The nanobody covers a patch of strands, loops and helices on its target, a glyoxalase/fosfomycin resistance/dioxygenase domain-containing protein from a Chloroflexia bacterium. This surface mixes hydrophobic side chains with charged groups and exposed backbone. All structures and outcomes here are computational predictions from modelled interfaces, not measurements.

The target sequence is: MKQFHHIGLPAENQETPIDGEFWVEGGKLWLTNPDHHPQRVEWLRYAPGHDRDPRFRDHPHICYEVDDIHTAVEGKTIVRPIGDMGDPPFALAAFTGEDGILVEYIQVTGKRRWFDAPLEG

The starting nanobody is: EVKLVESGGGLVQPGGSLRLSCAASGSKFKLNAMGWYRQTPGKQRDLVADITRSGYTFYGDSVKGRFTISRDNTKNTVYLQMNSLKPEDTAVYYCYGDRYLSPVYWGQGTQVTVSS

Folding the sequences together gives this model.
């Protein structure tokens, strides 16, 4: 129903590439794959000079995988409405503000599990 | 520089229909989600409906089955067909759109009034 997926952390050094990072055009940032981190951390490194919402750039987030993202966000403060994740999309994602914490929900819609995985995987 | 322009609001009798449109202009870039929130005086904006670039739709509980959202990605335009309108649907309807992990863009709002 609702399962912990990852902790998203802004990289401590935004100028130094992170081992295993890959570019995500839709967000103009480099990400890592939480499957390859023992604590399931997704590091986020933002492109310089690109305008960013400070709610994401400056704060960690906790992400849950859910079966129904509409139900998951119902009645909650919406920080980022439901939208496509990936190009081509492999999930739906939304961000809420809950008790001062940035929370992400994802609903997997395709076969790949993350941005760096093969499309058929 | 992105502008969201709503149209189609107005006065309608209960049971009637309206069709809202919202077009994005200013630059030809990919918008992720587009949709509408509505607001009555003294209340927060409530989600009415939205639709992703890939066509996934999402409706607030009070409008399911009566409203239909659709989108034309080549025109960066989203449409809301509102059927079986009720007095409680009276509100200012705000179009929105976003790019992933960037500030949300809002329109200026269009009034919908449902009364006899």
């Amino acid at each position: 129903m609702k399962q912990f997926h990852h902790i998203g952390l802004p990289a401590e050094n935004q100028e130094t590439p992170i081992d295993g990072e890959f570019w995500v055009e839709g967000g103009k940032l480099w990400l890592t794959n939480p499957d390859h981190h023992p604590q399931r951390v997704e590091w986020l490194r933002y492109a310089p000079g690109h305008d960013r919402d400070p709610r994401f750039r400056d704060h960690p987030h906790i992400c849950y995988e859910v079966d129904d993202i509409h139900t998951a966000v119902e009645g909650k403060t919406i920080v980022r409405p439901i939208g496509d994740m990936g190009d081509p999309p492999f999930a739906l994602a939304a961000f809420t503000g809950e008790d001062g914490i940035l929370v992400e929900y994802i609903q997997v819609t395709g076969k790949r599990r993350w941005f760096d995985a093969p499309l058929e995987g | 520089e992105v502008k969201l322009v709503e149209s189609g609001g107005g006065l309608v009798q209960p049971g009637g229909s309206l069709r809202l449109s919202c077009a994005a202009s200013g630059s030809k870039f990919k918008l992720n989600a587009m949709g509408w929130y509505r607001q009555t005086p003294g209340k927060q904006r409530d989600l009415v409906a939205d639709i992703t670039r890939s066509g996934y739709t999402f409706y607030g509980d009070s409008v399911k089955g009566r409203f239909t959202i659709s989108r034309d990605n080549t025109k960066n335009t989203v449409y809301l067909q509102m059927n079986s309108l009720k007095p409680e649907d009276t509100a200012v309807y705000y179009c929105y759109g976003d790019r992933y992990l960037s500030p949300v863009y809002w329109g200026q709002g269009t009034q919908v009034t449902v009364s006899s």

Residues are numbered sequentially along each chain, without an antibody numbering scheme. In the starting model, CDR1 and CDR2 meet the target strand carrying G83 and D84, and CDR2 extends to target H70 and L92. CDR3 lies against target R80 and P81 and reaches a hydrophobic group formed by target L29, F56 and F95. Each round makes one or more replacements in the parent, the best design so far, and is compared with it.

The first round combines R53S, Y56N and F58Y in CDR2, and the variant ranks lower. In the parent, the backbone of R53 hydrogen bonds to target D84, Y56 rests on target L92, and F58 lies against target H70 and I82. The variant has no reliable pose, so its contacts are unknown and the loss cannot be assigned to one replacement. The starting design remains the parent.

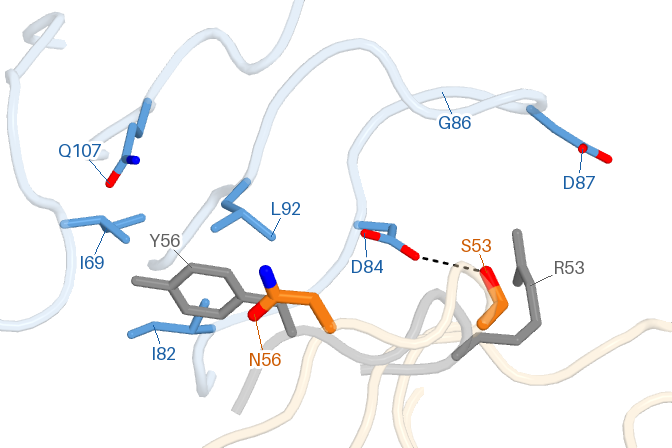
R53S and Y56N are shown near target I82, D84, D87 and L92, with old side chains in gray, new ones in orange and target residues in blue. Here and below, any dashes link polar atoms that lie close in one sampled model; the text follows the consensus of the predictions, so the two can differ.

With N32Y, F58L and L101I, predicted affinity falls sharply. Binder N32 in CDR1 hydrogen bonds to the backbone of target D84, while L101 in CDR3 sits among target L29, F56 and F95. Tyrosine is much larger than asparagine, leucine lacks the ring of F58, and isoleucine branches closer to the backbone than leucine. Any of these could spoil the fit, and the model cannot place the variant with confidence.

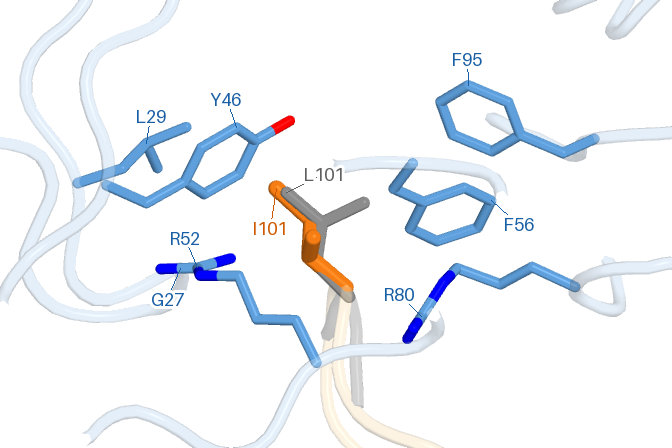
L101I is shown with target L29, Y46, F56 and F95.

Y56F, Y100T and P103N together give a design expected to be a much weaker binder. The parent's Y100 covers target G26 and G27, and its P103 only grazes target D51 and D53. Threonine offers less surface to lay over the glycines, removing proline may loosen CDR3, and position 56 loses its hydroxyl beside target L92. Without a dependable pose, these remain possible causes.

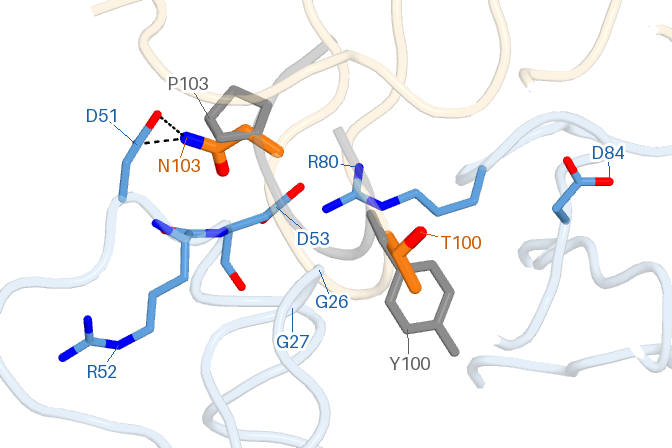
Y100T and P103N are shown with target G26, G27, D51 and D53.

The single replacement V104E, in CDR3, ranks far lower. The valine makes only marginal contact with target P81, so there is little direct packing to lose, and the glutamate variant has no settled position on the target. The contacts do not explain a drop of this size.

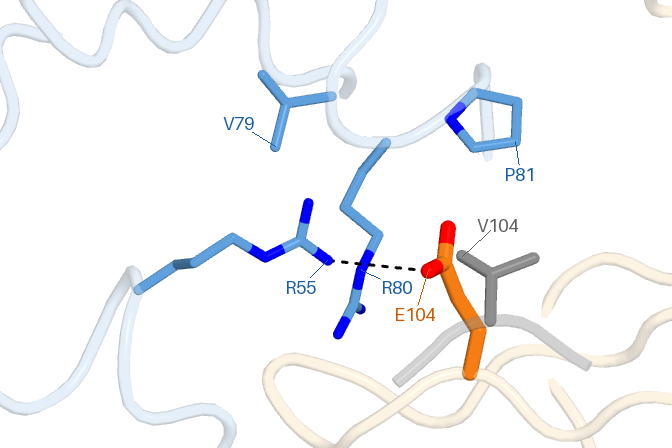
V104E is shown beside target R55, V79, R80 and P81.

S54G, also made alone, is predicted to destabilize the complex. Binder S54 hydrogen bonds to target D84 through both its backbone and its side chain. Glycine removes the hydroxyl and makes CDR2 more flexible. The variant's pose is uncertain, but the result suggests that a small hydrogen bond donor is useful next to this aspartate.

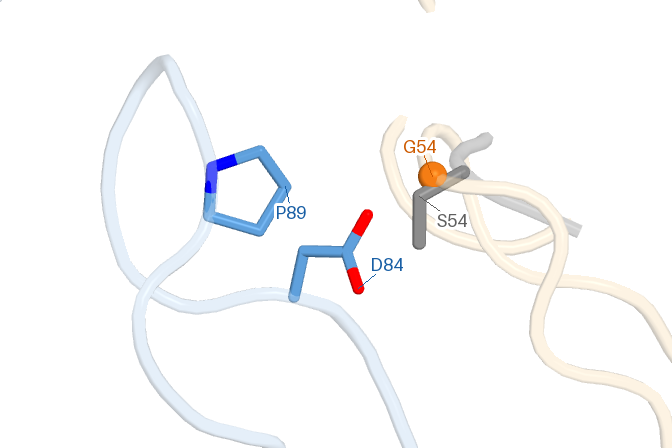
S54G is shown with target D84 and P89.

The variant carrying T52S, Y59D and R99G is much less likely to bind, by the model, and has no trustworthy pose. T52 lies against target G83 and D84 and hydrogen bonds to the latter; serine keeps the hydroxyl but gives up a methyl group. Binder Y59 and R99 merely brush target H70 and R80, respectively, so any harm from replacing them may come through the shape of the nanobody's own loops.

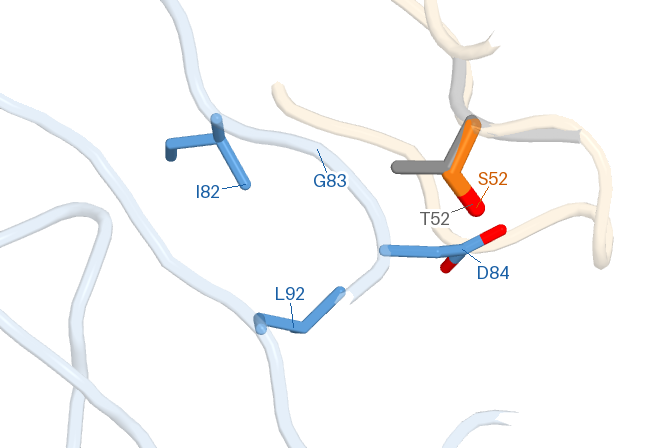
T52S is shown near target I82, G83, D84 and L92, with the variant laid onto the parent's pose.

Predicted affinity falls steeply with T52M, Y56L and S102D. Methionine cannot supply the hydroxyl that T52 offers target D84, and leucine removes the ring that rests on target L92. Binder S102 is at the edge of contact with target D53, where another aspartate could be repelled. No convincing complex emerges to distinguish these explanations.

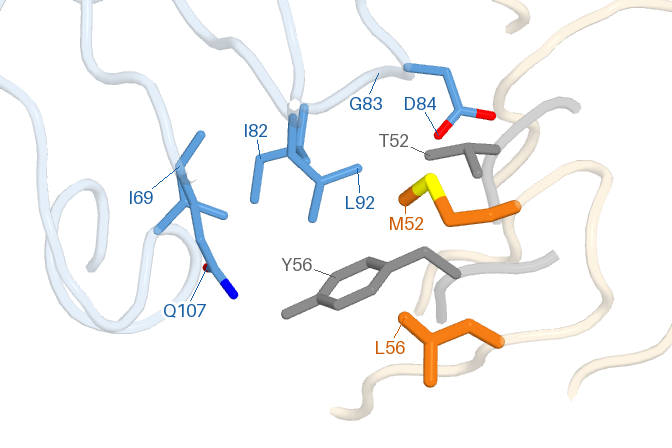
T52M and Y56L are shown with target I82, G83, D84 and L92.

The next round makes R53S, F58Y and Y100H, and the design ranks far below the parent, with its placement unresolved. The two CDR2 replacements, beside target D84 and the target's H70 and I82, recur from the first round. Histidine puts a smaller, more polar ring where Y100 covers target G26 and G27. Because the rounds also differ at binder position 56, the larger loss cannot be charged to histidine alone.

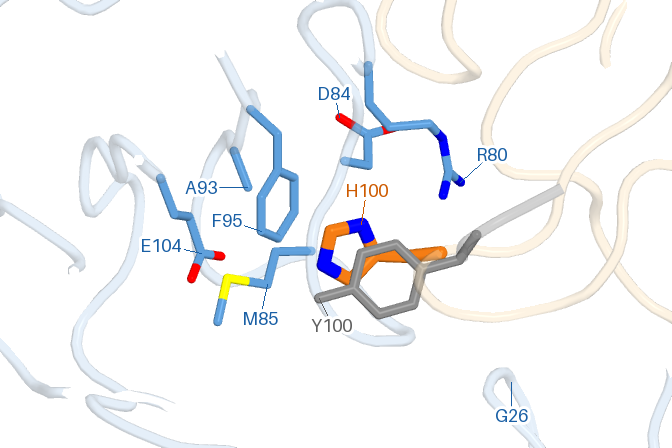
Y100H is shown among target G26, R80, M85, F95 and E104.

T52S, R53H and L101F are predicted to destabilize the complex severely. The first two alter residues that hydrogen bond to target D84, although R53 does so through backbone that histidine also has. Phenylalanine keeps position 101 hydrophobic, but its rigid ring may not fit where leucine meets target L29, F56 and F95. The modelled pose is too uncertain to confirm this.

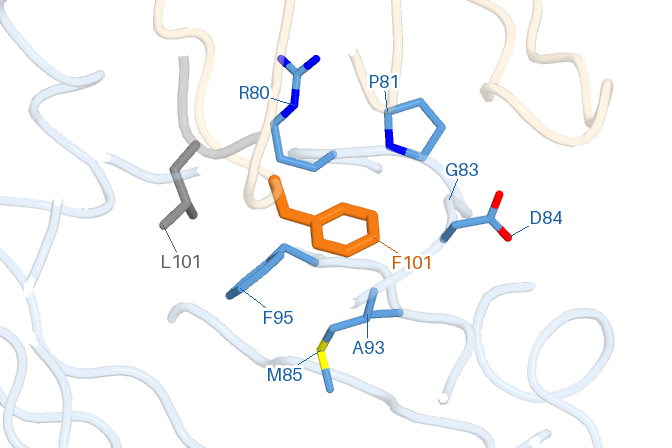
L101F is shown with target R80, P81, M85, A93 and F95.

A much weaker binder is also expected from T52D, F58W and L101I. Aspartate would put a negative charge against target D84 in place of a hydrogen bond donor. Tryptophan needs more room than F58 beside target H70 and I82, and isoleucine again reshapes the hydrophobic contact at binder position 101. The variant finds no clear binding position, and the effects cannot be separated.

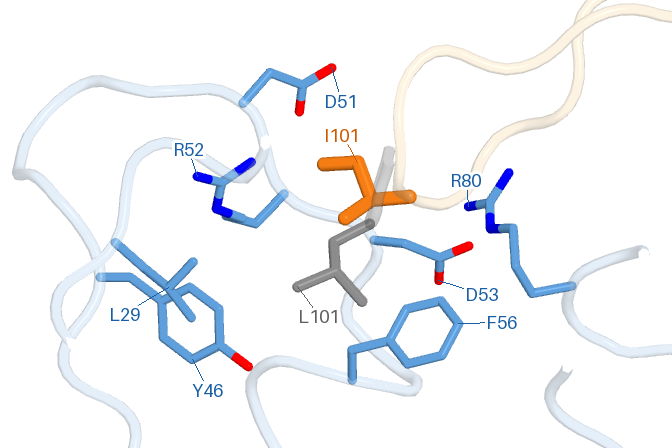
L101I is shown near target L29, Y46, D53 and F56, with the variant laid onto the parent's pose.

With F58L, Y96A and L101N, the design ranks far lower and cannot be placed reliably. All three reduce hydrophobic surface: F58 loses its ring beside target H70 and I82, Y96 loses the ring that lies on target P81, and a polar amide replaces the leucine facing target L29, F56 and F95. Their combined cost plausibly accounts for the result.

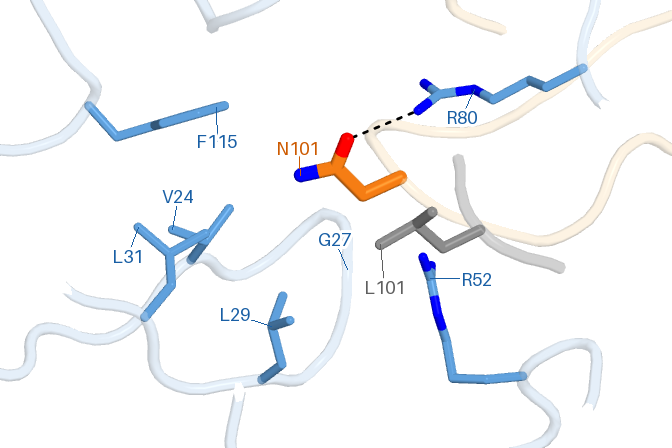
L101N is shown with target G27, L29, L31 and F115.

Y56N, D98F and R99F come next, and predicted affinity rises. Binder D98 gives up its salt bridge with target R80, but F98 stays against that arginine and extends over target P81 and G83. A flat ring suits the surface offered by a proline and a glycine, which may outweigh the lost charge pair. N56 still touches target L92, F99 has no persistent target contact where R99 had hardly any, and binder P103 now rests on target D51. The three replacements are not tested separately, and all are carried into the new parent.

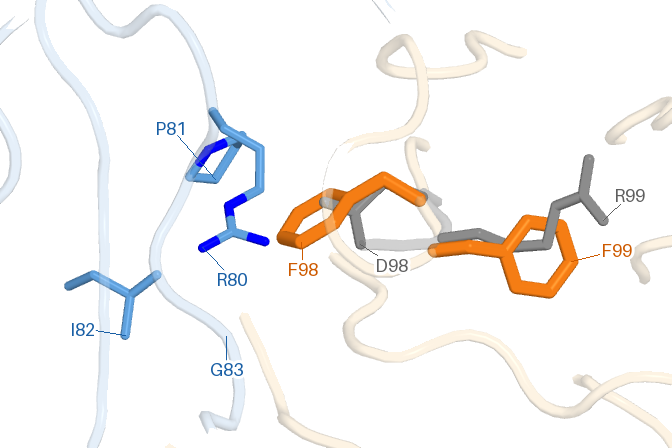
D98F and R99F are shown along target R80, P81, I82 and G83.

On this parent, A33F, R53N and S102R make binding far less likely, by the model. Binder R53 now forms a salt bridge with target D87 and a hydrogen bond to the backbone of target G86; asparagine is shorter and uncharged. The other two replacements put large side chains where small ones skim the target, A33 near target I82 and G83, and S102 near target D51 to D53. Crowding is possible, though there is no reliable pose in which to check it.

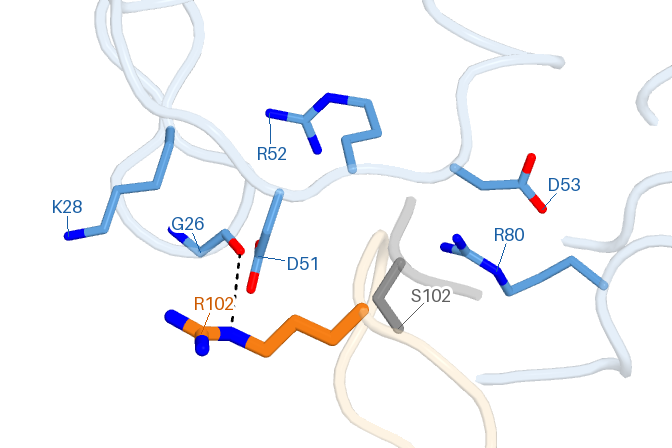
S102R is shown with target D51, R52, D53 and R80.

D50F, in CDR2, ranks lower than the parent. The aspartate has no lasting target contact, whereas the phenylalanine reaches target H70 and I82. Elsewhere, binder F29 and F99 gain contact with target E25 and G26, respectively, and binder Y100 trades its packing on target G27 for a backbone hydrogen bond. Binder N32 leaves target G83, and binder Y105 loses a hydrogen bond to target D51. The ring seems to shift the wider interface without a net benefit, and it is not kept.

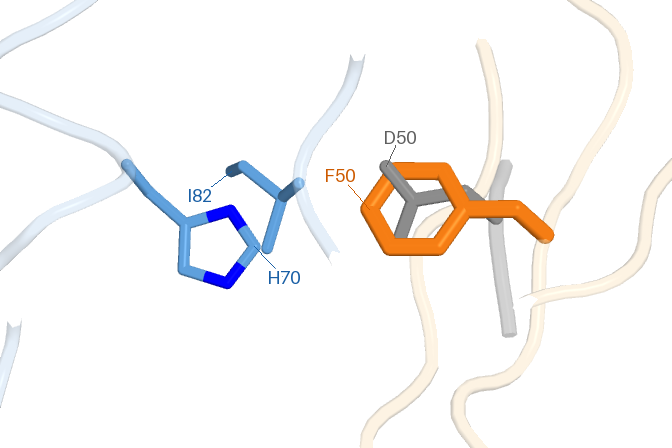
D50F is shown beside target H70 and I82.

Predicted affinity also falls with N56T. Threonine touches target L92 just as asparagine does, and the neighboring binder F58 gains packing against target I69, I82 and L92. These contacts do not account for the loss, and they show that added packing need not improve a design's rank.

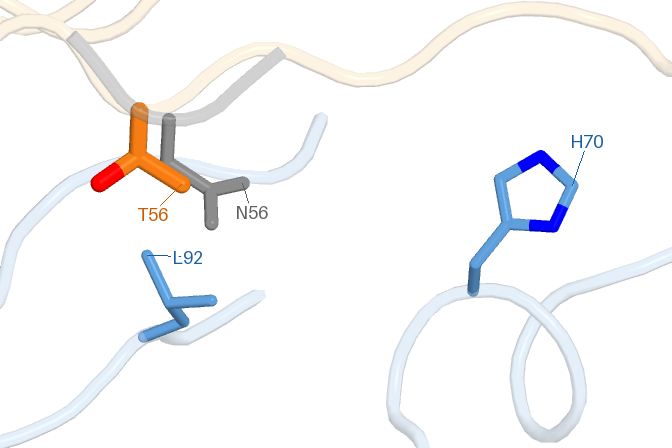
N56T is shown with target H70 and L92.

R53E, S54K and F98Y yield a design expected to bind much more weakly, with no well-defined pose. Glutamate reverses the charge that pairs with target D87, and lysine replaces the short hydroxyl side chain bonded to target D84. Tyrosine adds a polar group to the ring lying over target R80, P81 and G83. The CDR2 replacements offer the more obvious explanation, but none of the three is isolated.

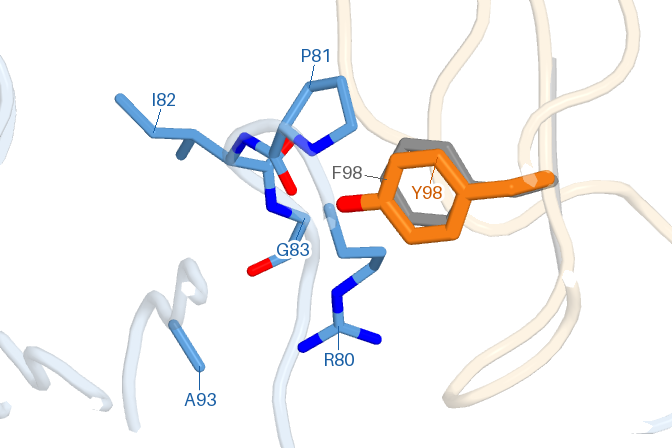
F98Y is shown near target R80, P81, I82 and G83, with the variant laid onto the parent's pose.

L101Y alone is predicted to destabilize the complex greatly, and the variant's placement is uncertain. The parent's leucine nestles against target L29, F56 and F95 while its backbone hydrogen bonds to that of target D53. Tyrosine is longer and ends in a polar group. The site therefore appears to select for shape as well as hydrophobicity, consistent with the losses of variants carrying isoleucine, phenylalanine or asparagine here, although those had other replacements too.

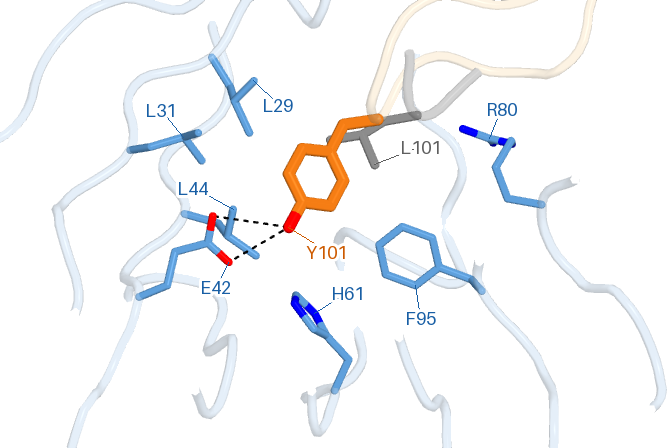
L101Y is shown among target L29, L31, L44 and F95.

The single replacement N32K ranks far lower. Binder N32 lies against target G83 and D84 and hydrogen bonds to the backbone of D84. Lysine might seem suited to an acidic neighborhood, but the model finds no credible pose for it. A short amide probably fits this close approach to the backbone better than a long side chain, which would also agree with the earlier result for the variant containing N32Y.

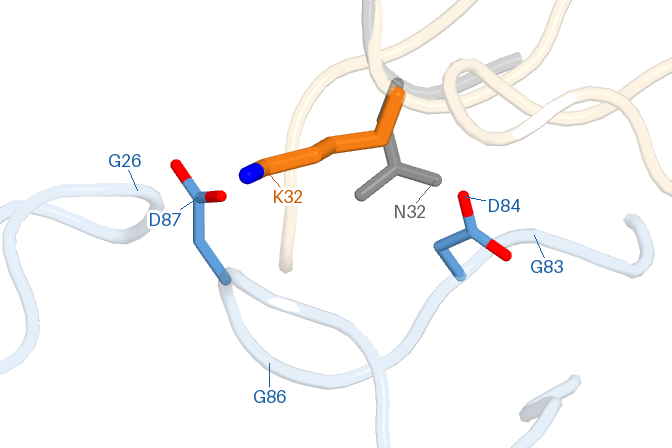
N32K is shown with target G83, D84, G86 and D87.

V104E is then made on the current parent, and predicted affinity rises sharply. Where valine only skirts target V79, R80 and P81, glutamate lies against R80 and forms salt bridges with both target R55 and R80. Binder N32 gains a backbone hydrogen bond with target D84, binder F29 meets target E25, and framework L47 meets target P81. The binder gives up contacts from N32 to target G83, Y100 to target G27 and Y105 to target D51. The same replacement ranked far lower in the starting design, so its value depends on Y56N, D98F, R99F or some combination of them. One possibility is that removing binder D98 leaves target R80 free for a new acidic partner. The replacement is kept.

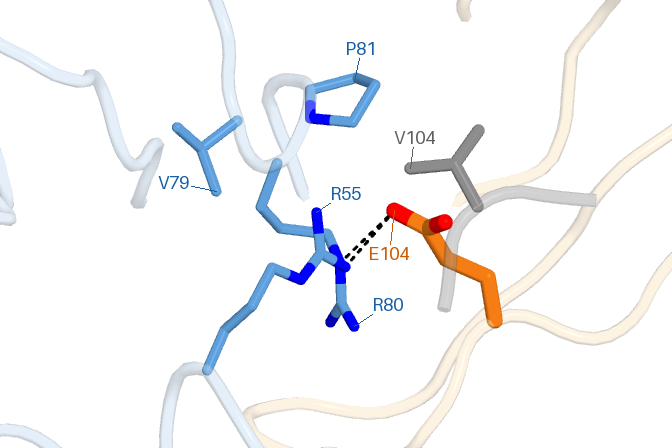
V104E is shown with target R55, V79, R80 and P81.

The best design overall thus carries Y56N, D98F, R99F and V104E. It ranks far above the starting nanobody, and its interface is modelled with confidence.

Its sequence is: EVKLVESGGGLVQPGGSLRLSCAASGSKFKLNAMGWYRQTPGKQRDLVADITRSGNTFYGDSVKGRFTISRDNTKNTVYLQMNSLKPEDTAVYYCYGFFYLSPEYWGQGTQVTVSS

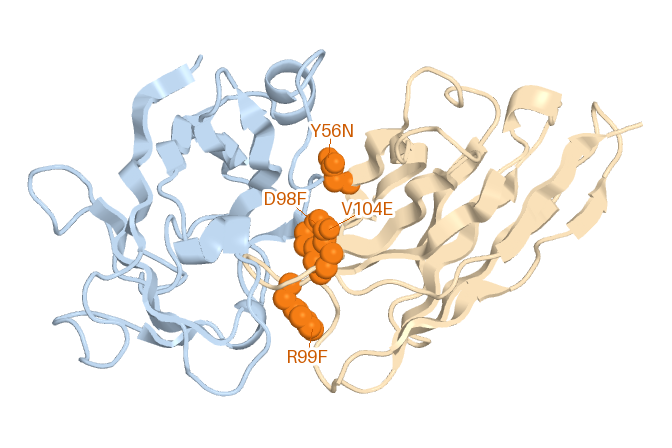
The whole final complex is shown with the target in pale blue, the binder in pale orange and the side chains that differ from the start as orange spheres.

The predictions favor a binder that surrounds target D84 with short polar side chains and backbone hydrogen bonds. Binder N32, T52 and S54 supply these, while R53 adds a backbone bond and a salt bridge to target D87. Beside them, binder N56 hydrogen bonds to target H70 and touches target L92, and the ring of F58 covers target H70 and I82.

In CDR3, the predictions favor aromatic rings at positions 96 and 98 over the target stretch from R80 to G83, together with glutamate at 104 to pair with target R55 and R80. That glutamate is favored only in the design that already carries N56, F98 and F99. Leucine at 101 suits the hydrophobic site formed by target L29, L31, F56 and F95. Binder Y100 ends up against target M85, A93, F95 and F115, with a hydrogen bond to the target's own E104.

The clearest things to avoid, judging by the single replacements, are lysine at binder position 32 and tyrosine at 101, followed by phenylalanine at 50, glycine at 54 and threonine at 56. Acidic residues facing target D84 or D87 also appear unfavorable, although that evidence comes only from combined replacements.